Client: What surface does this 74-residue minibinder cover on its target, a DUF1642 domain-containing protein from an unclassified Sporosarcina?

The target sequence: MTEKVKVPRGVDDAIKWAREKGYTDCGIILATQFVPIKFNFEVIARWMVDGENDDRLLDALVNGYEVEPEYKVGDWVVFVDILGASLVGKVEGFNDGGFIRTDIRLDDMPKQWFLAKSLRHATPEEIKVEQERRLWAGIGRGIKEFRIGDTVELTRQLGFKIYLEKQIEVAEKQYELGVVTGVYPGESFISFEECDSNA

The starting binder: SRLERYKRERDRIRENLSPQFRESLRRALREFKEENEGISEEELEEMEEEKEEILEPFIDRLAEKRARKIIEEE

In silico complex, binder last:
């Protein structure tokens, strides 16, 4: 099976532009070799030089090409599973087969490798929601799963902290008091009085 | 044989491509002349010969790739 040439998005854009303007393959090749070079053809020409193999352009024009995935380690990406659920995570690396390693966990699957075409960049809002989910998951909770025994921090009240004593209704009161900026989970509390019991 | 057929297709394609490249080159040279009044016809002919030498390898390889694709897709 012959793999297609992979081109950067900028090269894909340039080839599409040239074809929309009526350039043939011959015209594109000529334009990359004749001075002065228009901007889009300069993009193609630089790609040819950086690859040290102008044969890649000829292969792309004749046999078609695929656009290189534009992902870097640390990028936030989205995978939409077969049920349509959006799963958000970060790129951790790449392999020789064109797969992308991410920290997205699929329920029954240990695999963390994805095809580039199966991913997209996450929006700022998607990133914010996932970051919050991870903070809650780090203490064994769902998003905004406040519990009795927690202490919550409110920025509206200049850093006031409210200890949650016994009320499920406390979550409702928190929404009334404004923005919650942090939580001290009750399970992290250490009581020295329990150590002194002499029952 | 497949080799003989490949060679015939390559040569046919190359013959078709050469006029296309030359026409495109002449248009580019005419545009260059309009922007550079005072260049002689002799200088333009030298430029054309230089560019044709640069383009010949591309013509050859393009014809080879198109011919290979045709044979492989039979």
């Amino acid at each position: 099976m012959t793999e297609k040439v992979k081109v950067p998005r900028g090269v894909d854009d340039a080839i599409k532009w040239a074809r929309e303007k009526g350039y043939t393959d011959c015209g594109i090749i000529l334009a990359t070799q004749f001075v002065p070079i228009k901007f889009n053809f300069e993009v193609i020409a630089r790609w040819m030089v950086d690859g040290e193999n102008d044969d890649r352009l000829l292969d792309a024009l004749v046999n078609g090409y695929e656009v290189e995935p534009e992902y870097k380690v640390g990028d936030w990406v989205v995978f939409v599973d077969i049920l349509g659920a959006s799963l958000v995570g970060k790129v951790e690396g790449f392999n020789d087969g064109g797969f992308i390693r991410t920290d997205i966990r699929l329920d029954d699957m240990p695999k963390q490798w994805f095809l580039a075409k199966s991913l997209r960049h996450a929006t700022p809002e998607e990133i914010k929601v996932e970051q919050e989910r991870r903070l809650w998951a780090g203490i064994g909770r769902g998003i905004k799963e406040f519990r009795i025994g927690d202490t919550v921090e409110l920025t509206r009240q200049l850093g006031f902290k409210i200890y949650l004593e016994k009320q499920i209704e406390v979550a409702e009161k928190q929404y009334e008091l404004g923005v919650v900026t942090g939580v001290y989970p009750g399970e992290s509390f250490i009581s020295f009085e329990e150590c002194d019991s002499n029952a | 044989s497949r080799l003989e057929r490949y060679k015939r297709e390559r040569d046919r394609i190359r013959e078709n491509l050469s006029p296309q490249f030359r026409e495109s080159l002449r248009r580019a040279l005419r545009e260059f002349k309009e922007e550079n009044e005072g260049i002689s016809e002799e200088e333009l002919e030298e430029m054309e010969e230089e560019k044709e030498e640069i383009l010949e390898p591309f013509i050859d390889r393009l014809a080879e790739k198109r011919a290979r694709k045709i044979i492989e897709e039979e």

Consultant: It covers a mostly helical patch, hydrophobic in the middle and acidic along one side, plus an adjoining loop. The binder's first helix lies against target C26, I29, L30 and the loop residue F34. Its second helix runs from F34 across target Q33, M48, L58 and V62, pairing basic side chains with target D25, D54, D55 and D59. All structures and effects on binding here are computed, and none is measured.

Client: Each trial alters the best design so far, the template. Binder L62, in the second helix, only grazes target D25, C26, I29, L58 and V62. Is L62I an upgrade?

Consultant: No, a predicted downgrade. The variant has no reliable placement on the target, so its contacts are unknown. Isoleucine is as hydrophobic as leucine but branches closer to the backbone, which may fit this spot or the helix less well.

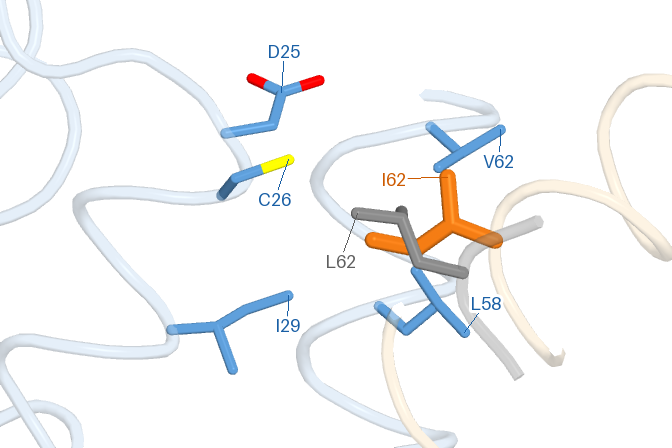
L62I beside target D25, C26, I29, L58 and V62, with the old side chain gray, the new one orange and target residues blue. Each close-up shows one of several predicted models, with close polar atoms joined by dashes; some don't hold up in repeat predictions, and the text doesn't count them.

Client: Binder K69 rests on target V62 and hydrogen-bonds to its backbone. I'm curious whether K69F leaves the target bound more firmly than the template does.

Consultant: No, less firmly, according to the prediction, and the binder's position becomes uncertain. A phenylalanine side chain cannot donate that hydrogen bond, which probably costs more than the added hydrophobic surface repays.

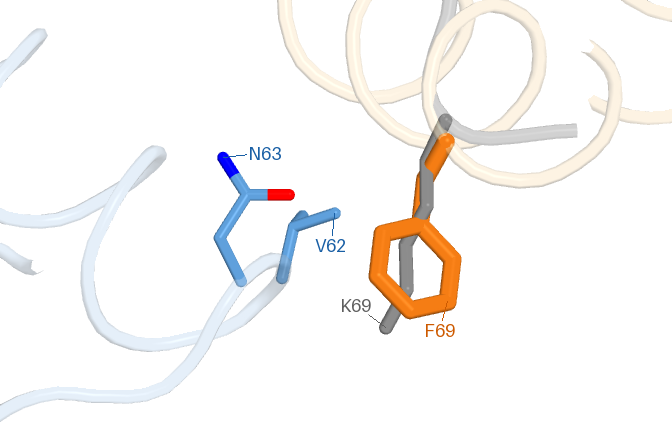
K69F with target V62 and N63.

Client: Binder R66 forms a salt bridge with target D25 and leans on V62. For R66K, which way does binding move?

Consultant: Neither way, as modelled, so the template stays. Lysine keeps both interactions, and binder L17 picks up a contact with target C26. Either positively charged side chain seems able to serve here.

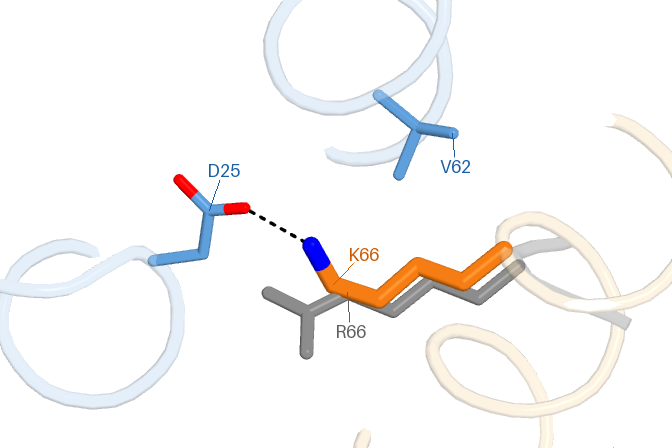
R66K with target D25 and V62.

Client: Binder L55, in the second helix, sits against target L30 and Q33. Is L55K an upgrade?

Consultant: No, more of a predicted sidegrade, and it is not kept. The lysine finds no lasting partner. Binder F21 shifts from target C26 to L30, binder S24 meets target C26 and hydrogen-bonds to T24, and binder F58 loses target D54 and L58. These gains and losses may roughly cancel.

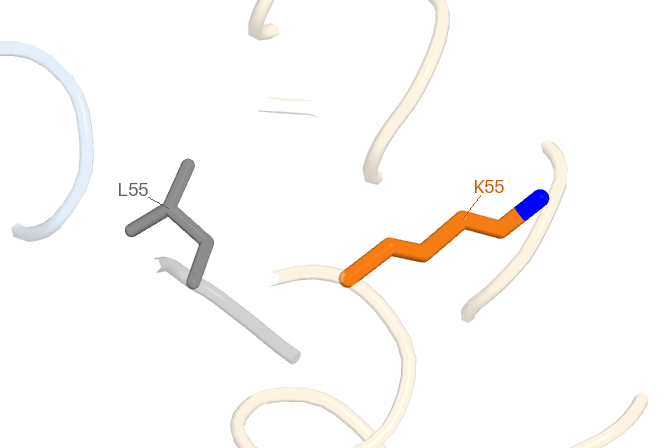
L55K, with the old binder laid onto the new pose and no target residue close enough to draw.

Client: Back to binder L62 and its light brush with target D25, C26, I29, L58 and V62. Does L62Q hold the target more firmly?

Consultant: No, it is expected to hold far less firmly. No trustworthy arrangement of the pair emerges. Glutamine probably brings a polar amide into largely hydrophobic surroundings, suggesting that a residue can matter even when its contacts look faint.

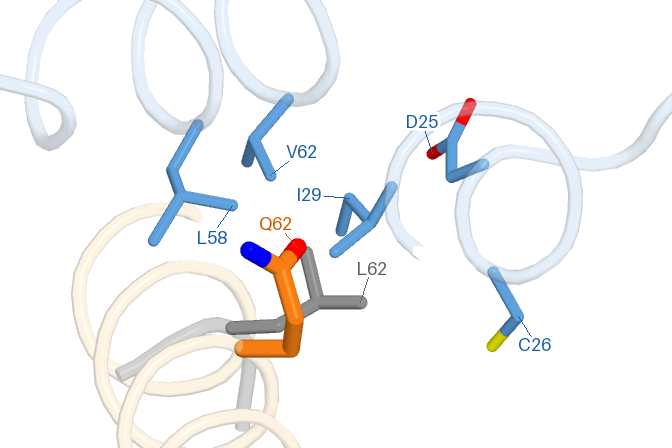
L62Q laid onto the earlier design's pose, with target D25, C26, I29, L58 and V62.

Client: Binder K65 makes salt bridges with target D55 and D59 while lying along L58, D59 and V62. What is the direction of any change with K65W?

Consultant: Downward: predicted binding deteriorates. Where the variant sits is unclear, but tryptophan has no charge to offer the two aspartates, and that is the likely cost.

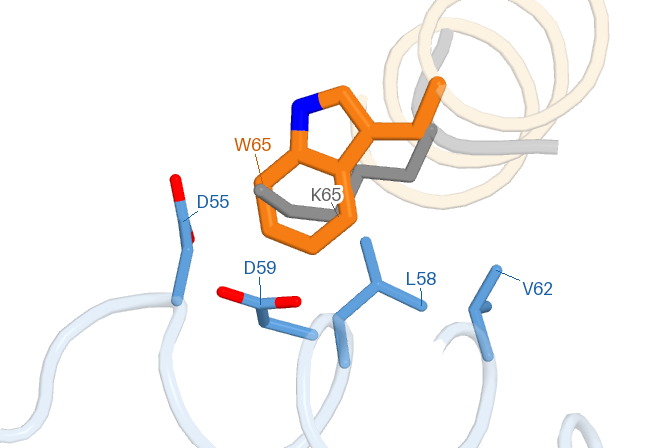
K65W with target D55, L58, D59 and V62.

Client: K65Y replaces that same lysine, the partner of target D55 and D59, with a ring bearing a hydroxyl. Is that an upgrade?

Consultant: No, a computed downgrade, with no dependable contacts to describe. A hydroxyl can hydrogen-bond to a carboxylate, but it appears to be a poor substitute for a positive charge between two of them.

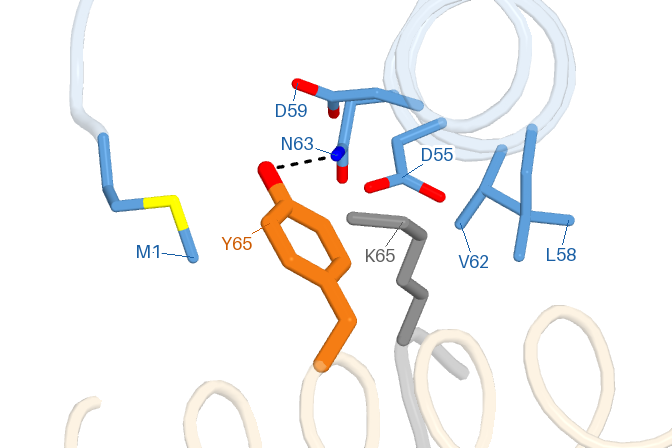
K65Y with target M1, D55, L58, D59, V62 and N63.

Client: Binder F58, in the second helix, nestles among target I29, Q33, M48, D54 and L58. I'd appreciate your insight on whether F58W binds more firmly.

Consultant: Yes, more firmly in the prediction, and F58W joins the template. Tryptophan touches the same target residues, while binder L62 now settles against target L58. The larger ring may fill this mostly hydrophobic site more fully.

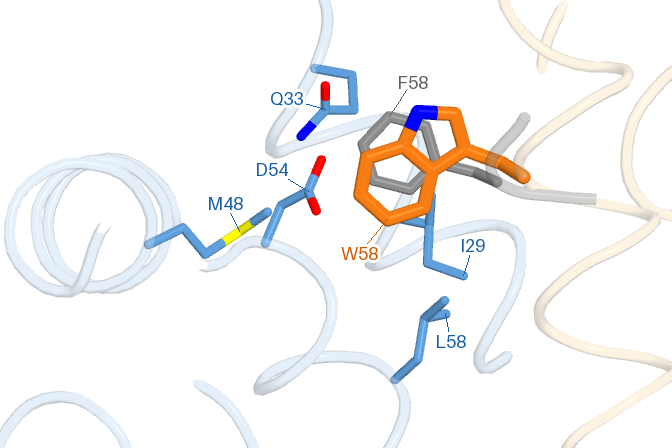
F58W with target I29, Q33, M48, D54 and L58.

Client: In that template, binder R61 forms salt bridges with target D54 and D55 and rests on L58. Which way does R61A take binding?

Consultant: Downward: modelled binding weakens, and the docking becomes doubtful. Alanine suits a helix, but it lacks both the charge and the reach of arginine, so it presumably gives up the salt bridges and the packing together.

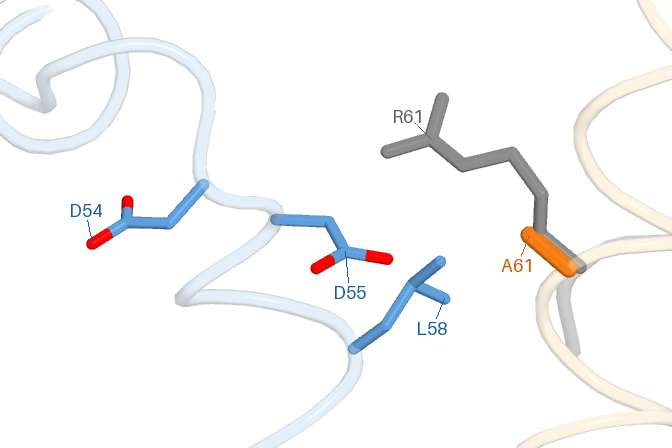
R61A with target D54, D55 and L58.

Client: K65N puts a small polar residue where the binder's lysine spans target D55, L58, D59 and V62. Is it an upgrade?

Consultant: No, a large predicted downgrade. The binder cannot be placed with any assurance. Asparagine is neutral, like the two aromatics, and probably also too short to replace the lysine's hydrophobic contact with target L58 and V62.

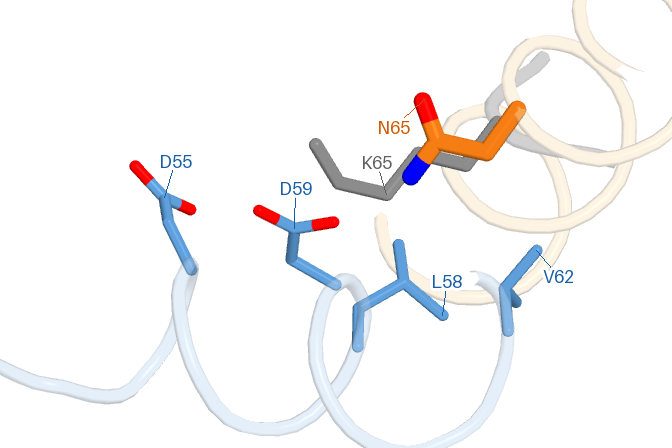
K65N with target D55, L58, D59 and V62.

Client: Consider binder R61 again, next to target D54, D55 and L58. Does R61Y leave the target bound more firmly?

Consultant: No, far less firmly, as computed, and the geometry of the complex is unresolved. Like alanine, tyrosine removes the charge. Its stiff ring may also be awkward to accommodate beside the aspartates.

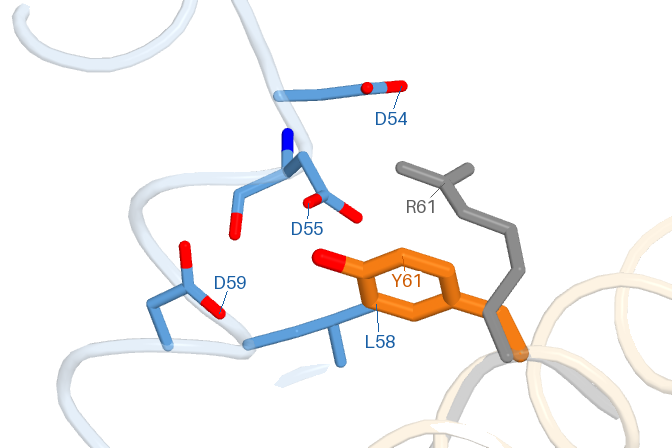
R61Y laid onto the earlier design's pose, with target D54, D55, L58 and D59.

Client: With W58 in the binder, its L62 lies against target L58. In this setting, what direction does L62I take?

Consultant: Steeply downward: predicted binding deteriorates greatly. Again there is no credible bound arrangement. The swap falls further behind this template than it did behind the starting one, perhaps because closer packing leaves less tolerance for a change of shape.

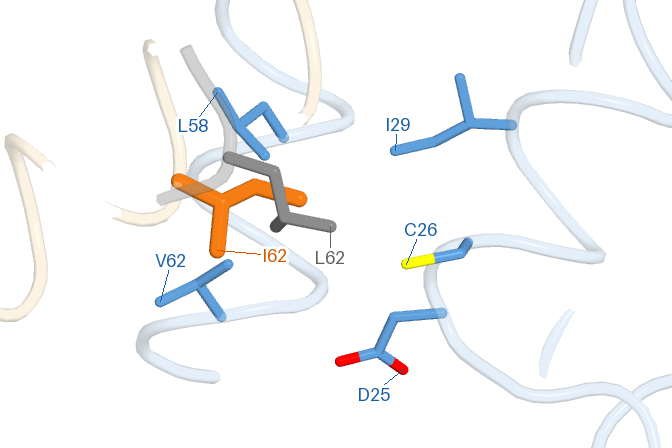
L62I in the W58 template, with target D25, C26, I29, L58 and V62.

Client: Over in the first helix, binder F32 just skims V35 and P36 in the target's loop. Is F32Y an upgrade?

Consultant: Yes, a predicted upgrade, so the template now carries F32Y/F58W. The tyrosine makes a real contact with target P36. Aromatic rings often sit well against proline, and the slightly longer side chain may help close the gap. No hydrogen bond to the target is evident for the hydroxyl.

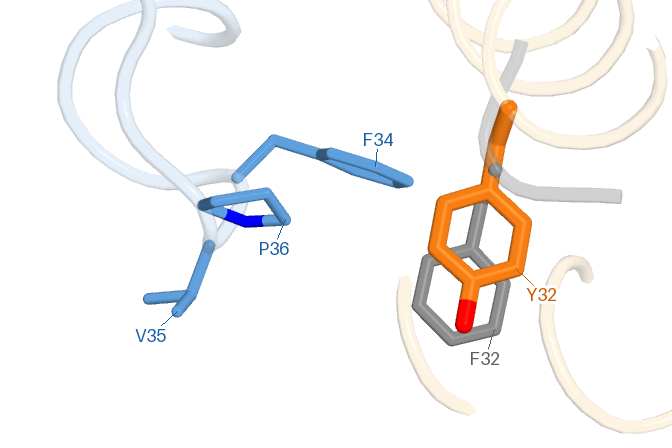
F32Y with target F34, V35 and P36.

Client: Binder K51 reaches that loop from the second helix, touching target F34. I'm curious whether K51Y gives a firmer hold.

Consultant: Yes, a firmer hold is expected, and the template becomes F32Y/K51Y/F58W. Tyrosine keeps the contact with target F34 and adds a hydrogen bond to the backbone of V35. The lysine had no salt bridge with the target to lose, so a ring with a polar tip plausibly suits this site better.

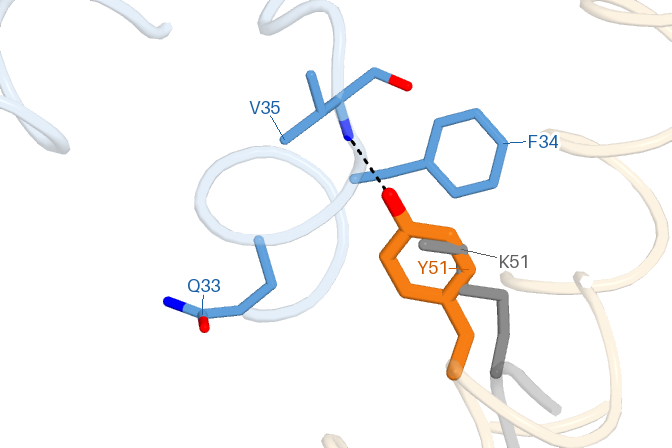
K51Y with target Q33, F34 and V35.

Client: Binder L25, in the first helix, is tucked against target L30 and F34. For L25F, indicate the direction of any change.

Consultant: Sharply downward in predicted binding. The phenylalanine keeps target L30 but loses F34, as do binder A28, L29 and Y32. The bulkier ring seems to pry this stretch of helix away from the loop, so one swap disturbs several neighbours.

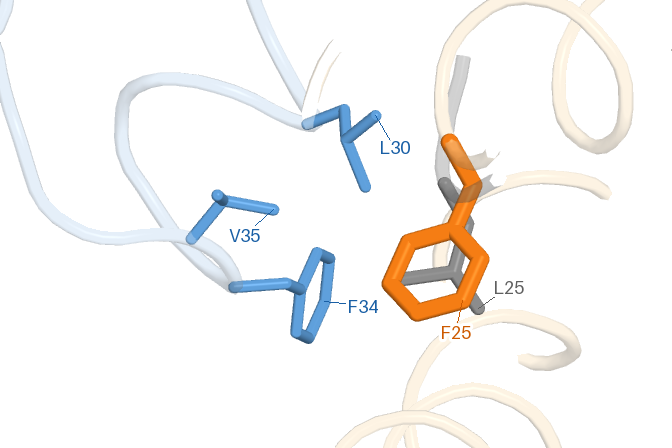
L25F with target L30, F34 and V35.

Client: Binder W58 currently contacts target I29, Q33, M48 and L58. Is the reversal, W58F, an upgrade?

Consultant: No, more of a sidegrade by prediction, so W58 stays. Phenylalanine keeps those partners and adds target D54, while packing is lost between binder L62 and target L58, and between binder K65 and target D55. Tryptophan's earlier advantage may matter less with both tyrosines present, though the contacts do not explain why.

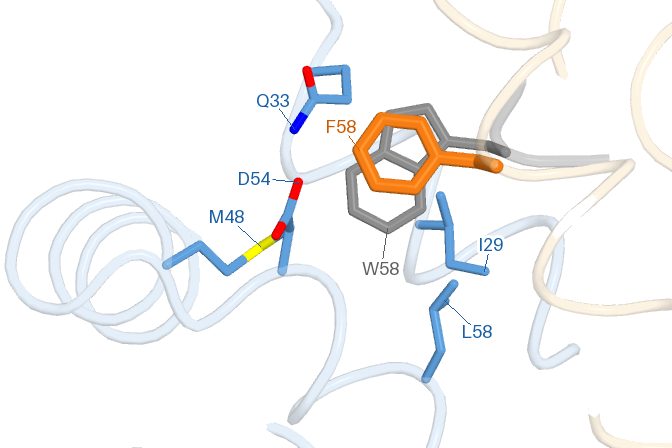
W58F with target I29, Q33, M48, D54 and L58.

Client: Binder F21, in the first helix, covers target C26 and I29. Does F21N leave the target bound more firmly?

Consultant: No, far less firmly, as modelled. Asparagine only brushes target C26 and L30. Packing also disappears between binder Q20 and target C26, binder W58 and target Q33, and binder K65 and target D55. Binder Y32 and W58 gain target V35 and D54 respectively, but that apparently cannot make up for uncovering a hydrophobic patch.

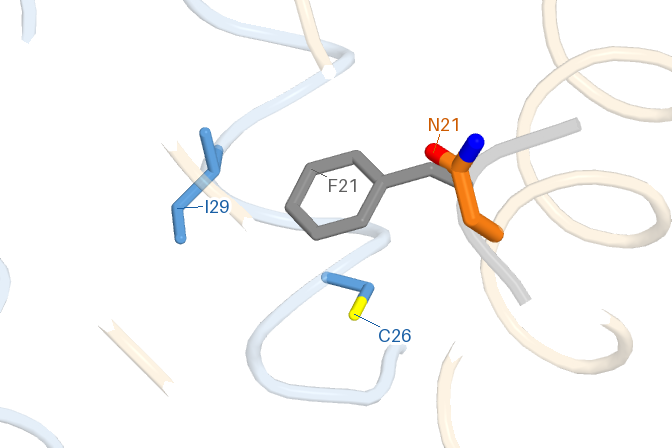
F21N with target C26 and I29.

Client: Which design comes out best overall?

Consultant: The one carrying F32Y/K51Y/F58W. It is predicted to bind far better than the starting design, and its interface is modelled with confidence.

Its sequence: SRLERYKRERDRIRENLSPQFRESLRRALREYKEENEGISEEELEEMEEEYEEILEPWIDRLAEKRARKIIEEE

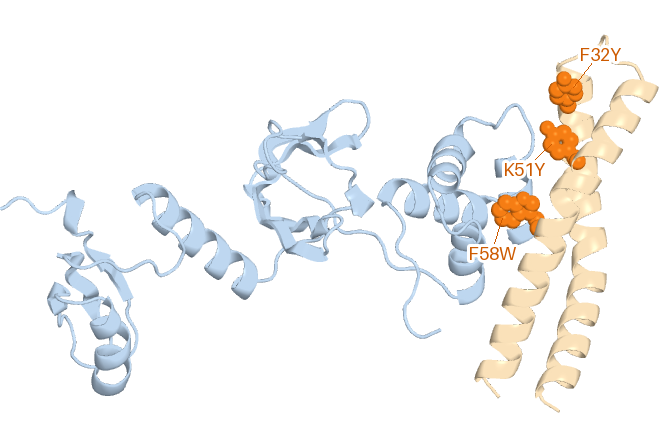
The whole final complex, with the target pale blue, the binder pale orange and the F32Y/K51Y/F58W side chains as orange spheres.

Client: So what does this target want from a binder?

Consultant: The predictions favor a well-fitted hydrophobic centre: binder F21 over target C26 and I29, binder L25 against target L30 and F34, and binder L62 beside target L58. Binder position 58 suits an aromatic ring, with tryptophan ahead of phenylalanine in one setting and level in another. At the target's loop, they favor tyrosines at binder positions 32 and 51, the first against target P36 and the second bonded to the backbone of V35.

Along the acidic side, they favor long, positive side chains: binder R61 facing target D55, binder K65 between target D55 and D59, and binder K69 reaching the backbone of target V62. Binder position 66 accepts arginine or lysine opposite target D25, and position 55 tolerates lysine. They argue against neutral replacements at binder positions 61, 65 and 69, polar amides at 21 and 62, isoleucine at 62, and the extra bulk of phenylalanine at 25.